# An antibody Fv against a PWI domain-containing protein

The surface this antibody covers is a patchwork of helices and loops, with hydrophobic side chains lying among acidic ones. It belongs to a PWI domain-containing protein from Acanthomorphata. All structures and binding outcomes here are computed rather than measured.

Target: MADLEQWVKDRLHDILGLSDRHVAQFIIGTARKSSSQQDFVSRLKQTGTIDIDQNVVAFAEELYEKVST

Starting Fv: VH: QVQLVESGGGVVQPGRSLRLSCAASGFTFSRYNMHWVRQAPGKGLEWVAVILVILDAKYYADSVKGRFTISRDNSKNTLYLQMNSLRAEDTAVYYCARPLNVKSRGFWILGIWGQGTMVTVSS VL: DIQMTQSPSTLSASVGDRVTITCRASQSIGTYLAWYQQKPGKAPKLLIYKASTLQSGVPLRFSGSGSGTEFTLTISSLQPDDFATYYCQQYYSIGTFGQGTKVEIK

Backbone model:
Amino acid sequence: MADLEQWVKDRLHDILGLSDRHVAQFIIGTARKSSSQQDFVSRLKQTGTIDIDQNVVAFAEELYEKVST
Amino acid sequence: QVQLVESGGGVVQPGRSLRLSCAASGFTFSRYNMHWVRQAPGKGLEWVAVILVILDAKYYADSVKGRFTISRDNSKNTLYLQMNSLRAEDTAVYYCARPLNVKSRGFWILGIWGQGTMVTVSS
Amino acid sequence: DIQMTQSPSTLSASVGDRVTITCRASQSIGTYLAWYQQKPGKAPKLLIYKASTLQSGVPLRFSGSGSGTEFTLTISSLQPDDFATYYCQQYYSIGTFGQGTKVEIK
């Protein structure tokens, strides 16, 4: 859990230039609530903070896999 | 047409409070992170604060932490800056700014600016 | 915090001159750098982002270059409309501005 949160914080720093525990926890929770990878990507798009490109899709796919197992 | 209009500036004594407003139009306000940037007379630009779309997460320059609060009301398309415990060094023109886009670190790239509102803190 | 230092602080130039403004970062920021123009009494205007990408509507005489810790803004042939103060801004982390460079037209 702490390792997953730190991994997400590092990815968010790469994406936003910010590292924030509460934002990382929110993104993890969103992935857990999502019904599919595409639903998760759609939810990320709706945040309005992250533009969806191939790198963000790869991040979303990897996080979704991590929380689905 | 995309537009940002600041208001609420004025002359106040040290230790007093002031609230700035920034009215946004011409874009979907709720989808953008929003910034405040200030400029003291004859000086350069200083970033003050940002509010993110995600969780309304808020970040501040060290010079204003604990005294200023950024907020937004998406139903009114309005950004706010609550400034408490004002000091003489807070004297500046305050700009609100919208990012160029939302890509990655792109939300720091300030593509749209308001005209600014002057805040003067003097005894 | 990442400190941004511009040079020179002020320069005077004639119409048609090539003008170069330098911005240095206290640590590597990759290409996460933007340039802004500000005319007296007006808000800043974005010129360049990602060190070298021109914002839409910016004249082609403006160009940017650099990576890591050293960056330049170049105006290839100075025009009367280019009298202004220029600011760099890093956005590798929490964005900080340089102190500005004032360009005066003779």

Binder residues carry the prefix H: (heavy chain) or L: (light chain), target residues carry none, and numbering is sequential along each chain. Each design is compared with the baseline, the best design so far.

## H:F107R

H:F107, in CDR-H3, rests against L16 and L18. Carrying arginine, the binder forms a weaker predicted interaction than the baseline. No reliable pose emerges, plausibly because a charged group suits two leucines poorly.

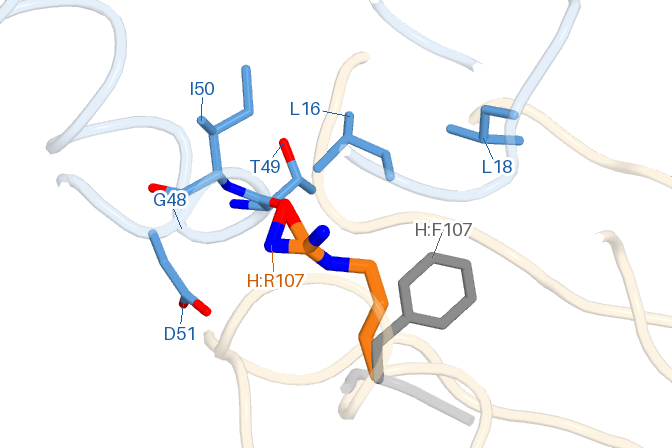
H:F107R near L16 and L18, with the old side chain gray, the new one orange and target residues blue. Each close-up shows one of several predicted models, with close polar atoms joined by dashes; the text counts only contacts that most of the models share.

## H:S104I

H:S104, also in CDR-H3, contacts I15. Isoleucine is predicted to destabilize the complex. The binder's placement becomes uncertain, suggesting that a larger, nonpolar side chain fits badly despite the hydrophobic neighbor.

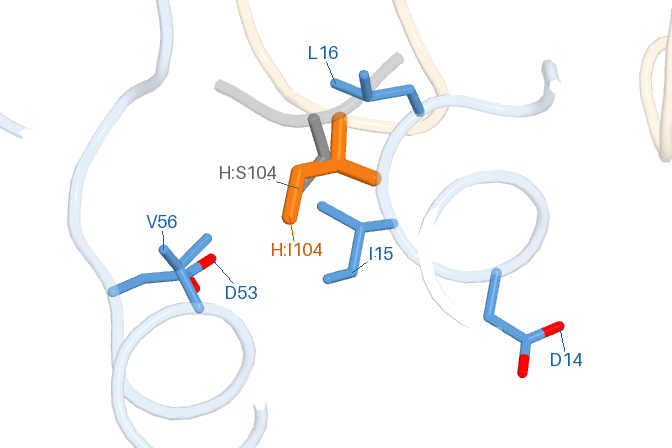
H:S104I with I15, D53 and V56.

## H:L55I

H:L55, in CDR-H2, lies against V23 and F26. With isoleucine, the binder shows a predicted gain in affinity and becomes the baseline. The new side chain keeps both partners and reaches H22, so earlier branching probably matches this helical surface better.

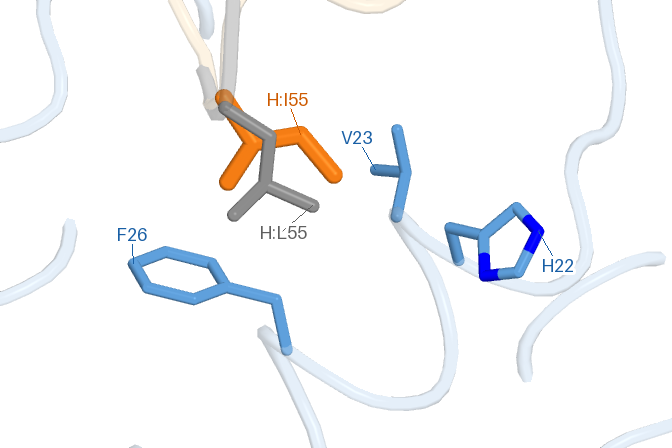
H:L55I with H22, V23 and F26.

## L:I94E

L:I94, in CDR-L3, only grazes G17. The modelled interaction is essentially unaffected by glutamate, and the baseline stands. A backbone hydrogen bond forms with G17, but H:I54 loses its backbone bond to T49 and H:R105 its packing against D14. These changes may cancel.

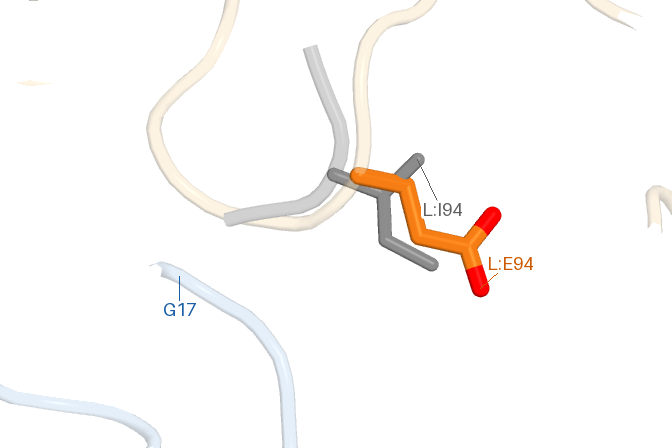
L:I94E beside G17.

## H:K103G and L:I94G

H:K103 leans on D51 from CDR-H3, while L:I94 skims G17. Carrying both glycines, the binder is predicted to bind more strongly and becomes the baseline. The backbone of H:G103 hydrogen-bonds to D51, and L:G94 stays near G17. H:N33 and H:L52 gain packing against T49, although H:I54 loses its hold on I27 and its bond to T49. Glycine may let the loops settle differently, but neither replacement can be credited alone.

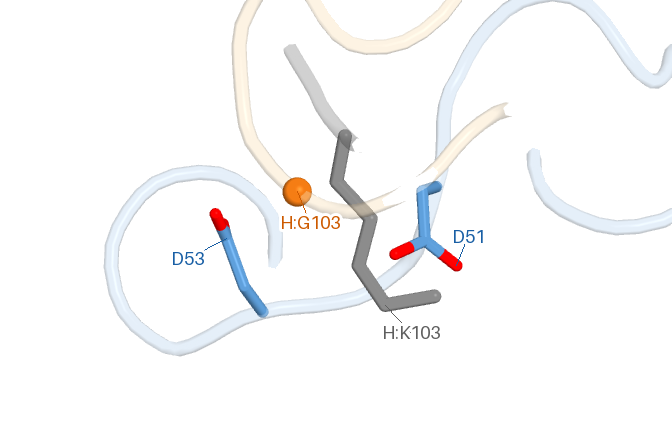
H:K103G with D51 and D53.

## H:S104F

In this baseline, H:S104 contacts I15 and hydrogen-bonds to D53 through both side chain and backbone. Phenylalanine destabilizes the computed complex. The ring lies against N55 and V56 instead, giving up the serine's partners. A small polar residue appears to suit this site better.

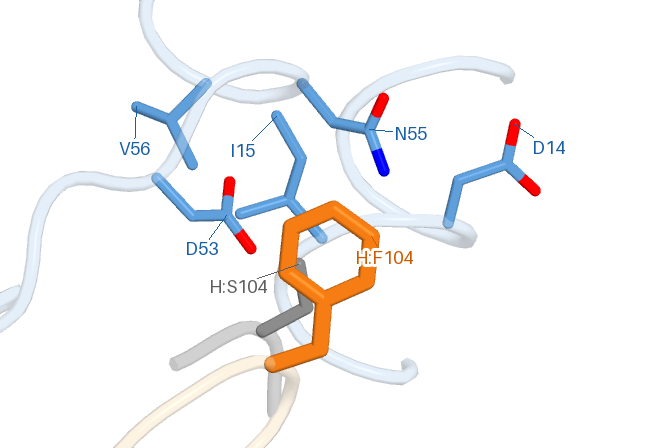
H:S104F with I15, D53, N55 and V56.

## H:S104T, H:F107W, L:S93N and L:G94F

H:S104 engages I15 and D53, and H:F107 covers L16 and L18. L:S93 brushes H13 and G17, and L:G94 brushes G17. The variant shows a predicted loss of affinity.

Threonine keeps the I15 contact and a side-chain bond to D53, but not the backbone bond. The new tryptophan reaches T49 and bonds to the L16 backbone, while H:W108 loses its own bond there. The light-chain contacts remain faint. Added bulk may shift CDR-H3, though no single cause is isolated.

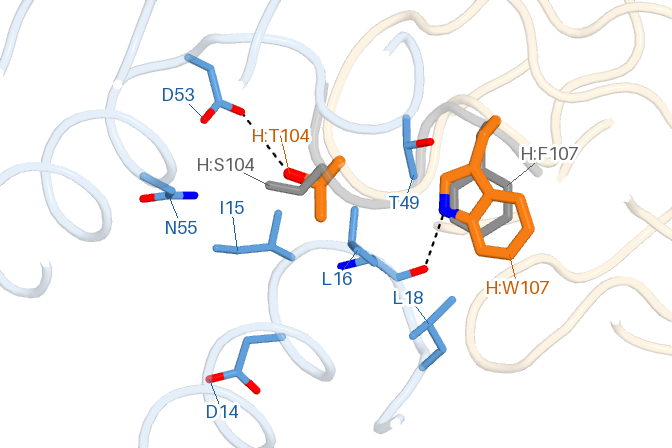
H:S104T and H:F107W with I15, L16, L18, T49 and D53.

## H:R31M, H:N33D, H:N101L and H:S104Y

In CDR-H1, H:R31 skims Q46, T47 and G48, and H:N33 hydrogen-bonds to T49. In CDR-H3, H:N101 bonds to the G48 backbone and H:S104 to D53. The predicted interaction suffers greatly, and no dependable pose remains. Altering several hydrogen-bonding side chains together probably costs too much, and tyrosine again puts bulk at H:104.

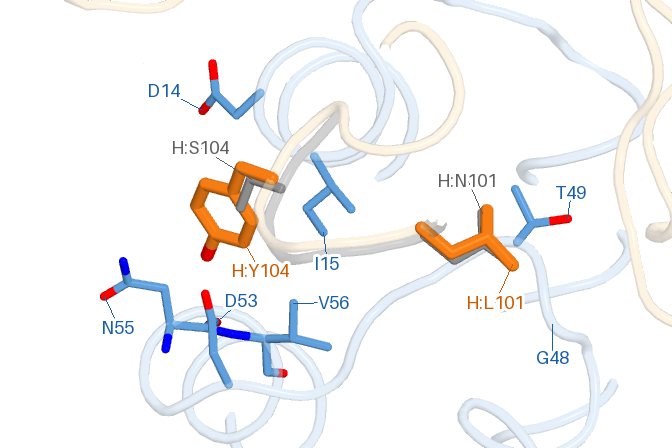
H:S104Y and H:N101L with I15, G48, T49 and D53.

## H:D56G, H:N101R, H:G111A and L:G95L

Of these residues, only H:N101 has a steady target contact, its bond to the G48 backbone. Carrying all four replacements, the binder forms a stronger predicted interaction and becomes the baseline.

H:R101 makes a salt bridge with D51 and a hydrogen bond to the K45 backbone. The backbone bond to D51 passes from H:G103 to H:V102, H:I54 reaches I50, and L:G94 bonds to G17, while H:F107 leaves L18. Charge pairing is an attractive explanation, but the other replacements could contribute without touching the target.

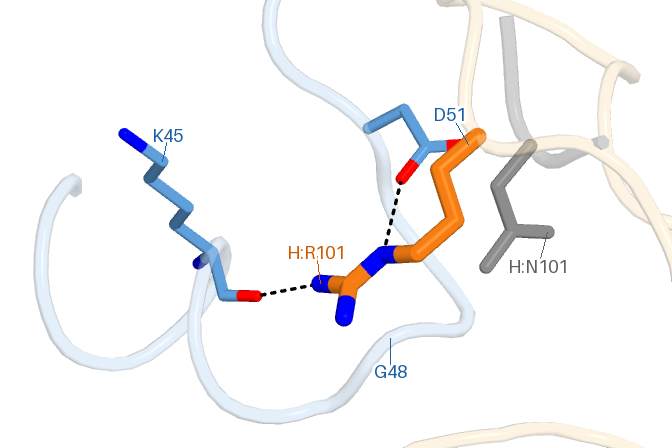
H:N101R with K45, G48 and D51.

## H:L100F and L:Y92P

Both residues are peripheral, with H:L100 just reaching D51 and L:Y92 just reaching H13 and G17. The pair is predicted to destabilize the complex severely, leaving the binding mode unresolved. Such light contacts do not explain the loss; proline or the larger ring may distort the loops.

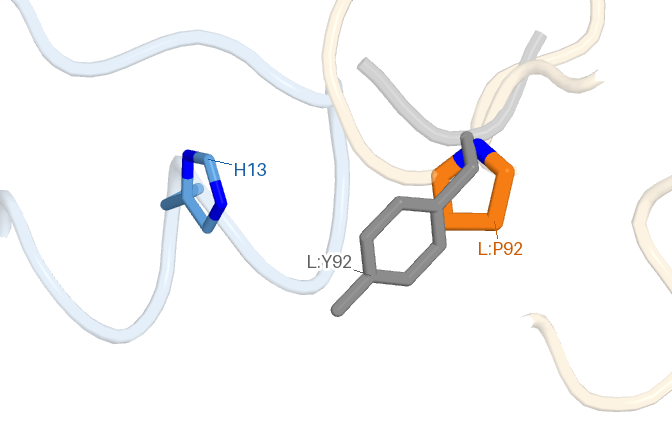
L:Y92P near H13.

## H:V53H and H:R105K

H:V53, in CDR-H2, touches T47. H:R105, in CDR-H3, lies along D14, L16 and G17 and hydrogen-bonds to the backbones of H13, D14 and I15. The variant shows a large predicted loss of affinity.

Histidine bonds to the T47 and T49 backbones, but H:N33 loses its contacts with G48 and T49. Lysine keeps the main-chain bond to I15 but drops those to H13 and D14, probably because one amine cannot span the same carbonyls as a guanidinium group. Either change could be responsible.

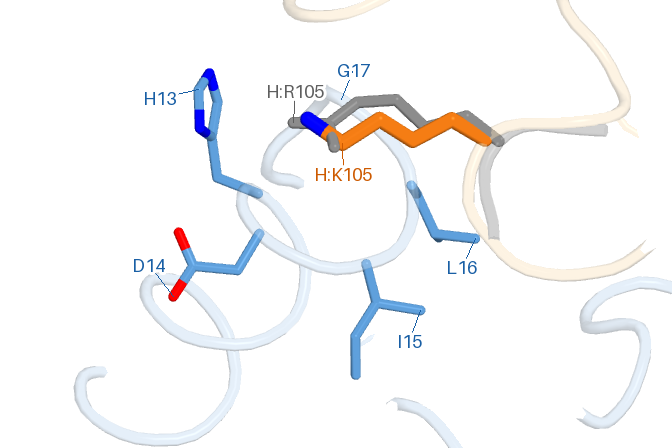
H:R105K along H13, D14, I15, L16 and G17.

## H:Y59S

H:Y59, at the end of CDR-H2, lies against L18 and D20 and hydrogen-bonds to D20. The modelled interaction benefits from serine, and this design becomes the baseline.

Serine itself makes no steady contact. However, H:L52 gains L18, H:I54 regains I27 and H:S104 bonds to the I15 backbone, while H:N33 loses its hydrogen bonds and H:L52 leaves T49. Removing the ring may let the binder seat better on the hydrophobic patch.

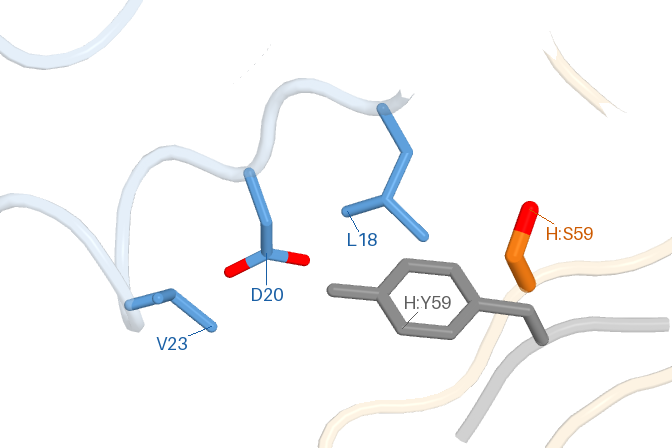
H:Y59S with L18, D20 and V23.

## L:T31S

L:T31, in CDR-L1, has no lasting contact with the target. With serine, predicted binding roughly matches the baseline, which is retained. Serine makes no contact either, as expected of a conservative change away from the interface.

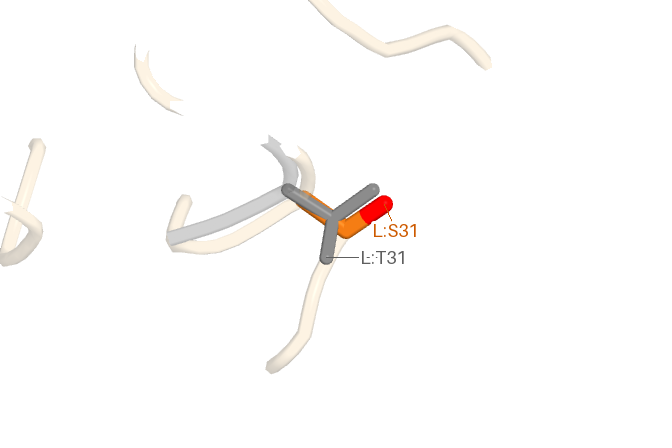
L:T31S, with no target residue close enough to be drawn.

## H:R105M and L:S93N

H:R105 bonds to the H13 and D14 backbones and touches L16, and L:S93 now hydrogen-bonds to H13. These replacements strongly destabilize the predicted complex, and no trustworthy pose is found. Methionine's side chain cannot donate hydrogen bonds, which echoes the bonds lost with lysine, but the asparagine may share the blame.

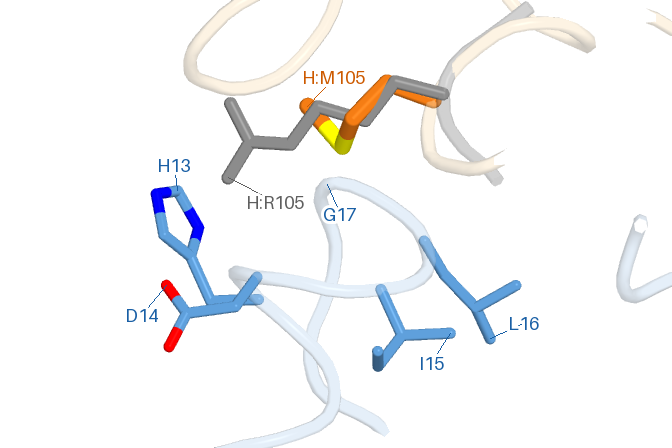
H:R105M along H13, D14, I15, L16 and G17.

## H:L52V

H:L52, in CDR-H2, sits against L18. With valine, the binder shows a steep drop in predicted affinity and has no well-defined placement. Hydrophobicity alone seems insufficient: the site probably needs leucine's reach and shape.

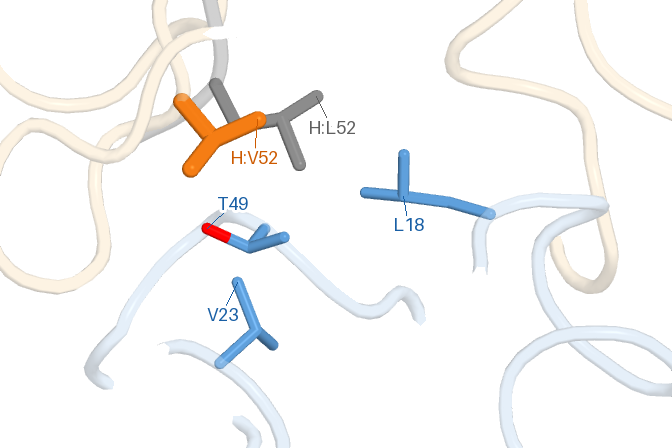
H:L52V with L18, V23 and T49.

## H:R31K and H:R101K

H:R31 grazes T47 and G48, and H:R101 forms the salt bridge with D51. The computed interaction suffers with the two lysines. H:K31 skims only G48, and H:K101 still touches D51 but forms no salt bridge. Arginine's geometry may matter beyond its charge, although H:101 is not tested alone.

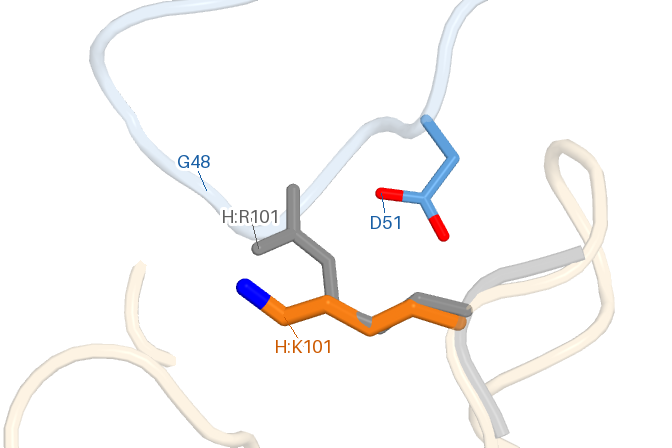
H:R101K with G48 and D51.

## H:L52I, H:V102I, L:Y92L and L:S93H

H:L52 contacts L18 and L:S93 bonds to H13, while H:V102 brushes D51 and L:Y92 brushes H13 and G17. Carrying these replacements, the binder is predicted to bind far more weakly, and its pose is uncertain. Isoleucine, like valine, branches close to the backbone and may fit poorly at H:52, but the other changes could matter too.

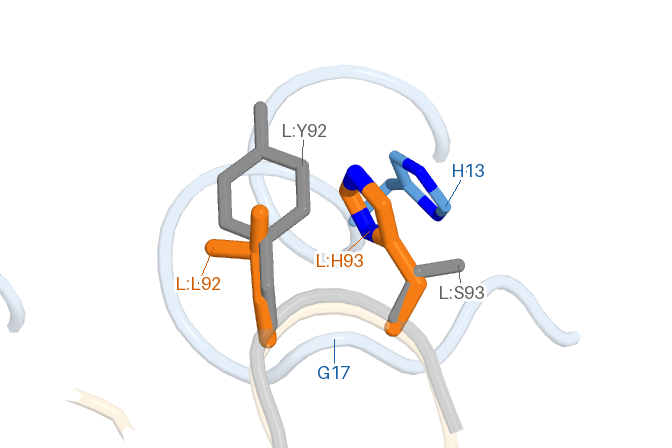
L:S93H and L:Y92L with H13 and G17.

## The resulting Fv

The best design is the baseline established by H:Y59S. It also carries H:L55I, H:D56G, H:N101R, H:K103G, H:G111A, L:I94G and L:G95L. Its predicted binding is far stronger than that of the starting Fv, and its interface is modelled with confidence.

Final Fv: VH: QVQLVESGGGVVQPGRSLRLSCAASGFTFSRYNMHWVRQAPGKGLEWVAVILVIIGAKSYADSVKGRFTISRDNSKNTLYLQMNSLRAEDTAVYYCARPLRVGSRGFWILAIWGQGTMVTVSS VL: DIQMTQSPSTLSASVGDRVTITCRASQSIGTYLAWYQQKPGKAPKLLIYKASTLQSGVPLRFSGSGSGTEFTLTISSLQPDDFATYYCQQYYSGLTFGQGTKVEIK

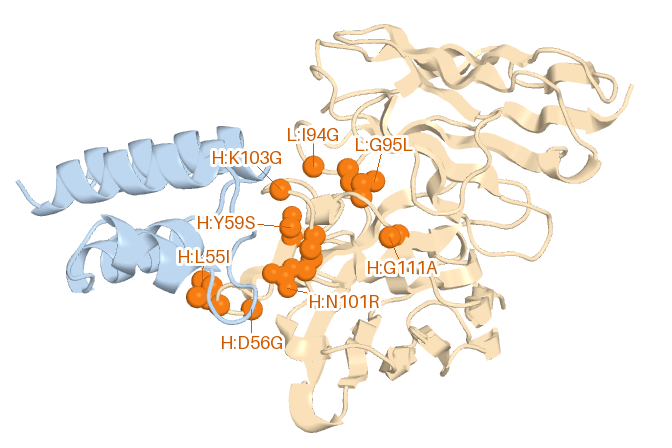
The final complex, with the target pale blue, the binder pale orange and side chains that differ from the start as orange spheres.

## What this target wants from a binder

The predictions favor closely fitted aliphatic side chains in CDR-H2: leucine at H:52 against L18, H:I54 among V23, F26, I27, T49 and I50, and isoleucine at H:55 against H22, V23 and F26. In CDR-H3, the aromatic H:F107 and H:W108 cover the L16 and L18 region.

Around this core, they favor specific polar partners: serine at H:104 for D53 and the I15 backbone, arginine at H:101 for D51, and arginine at H:105 for the H13 and D14 backbones. L:S93 and the L:G94 backbone add bonds to H13 and G17. Support for both arginines and these light-chain residues rests on combined replacements.

The predictions argue against enlarging H:104, putting arginine at H:107, shortening H:52 or trading the arginines for lysine. They also prefer serine to tyrosine at H:59, where even a hydrogen-bonded contact appears to be worth less than a better fit of the surrounding loops.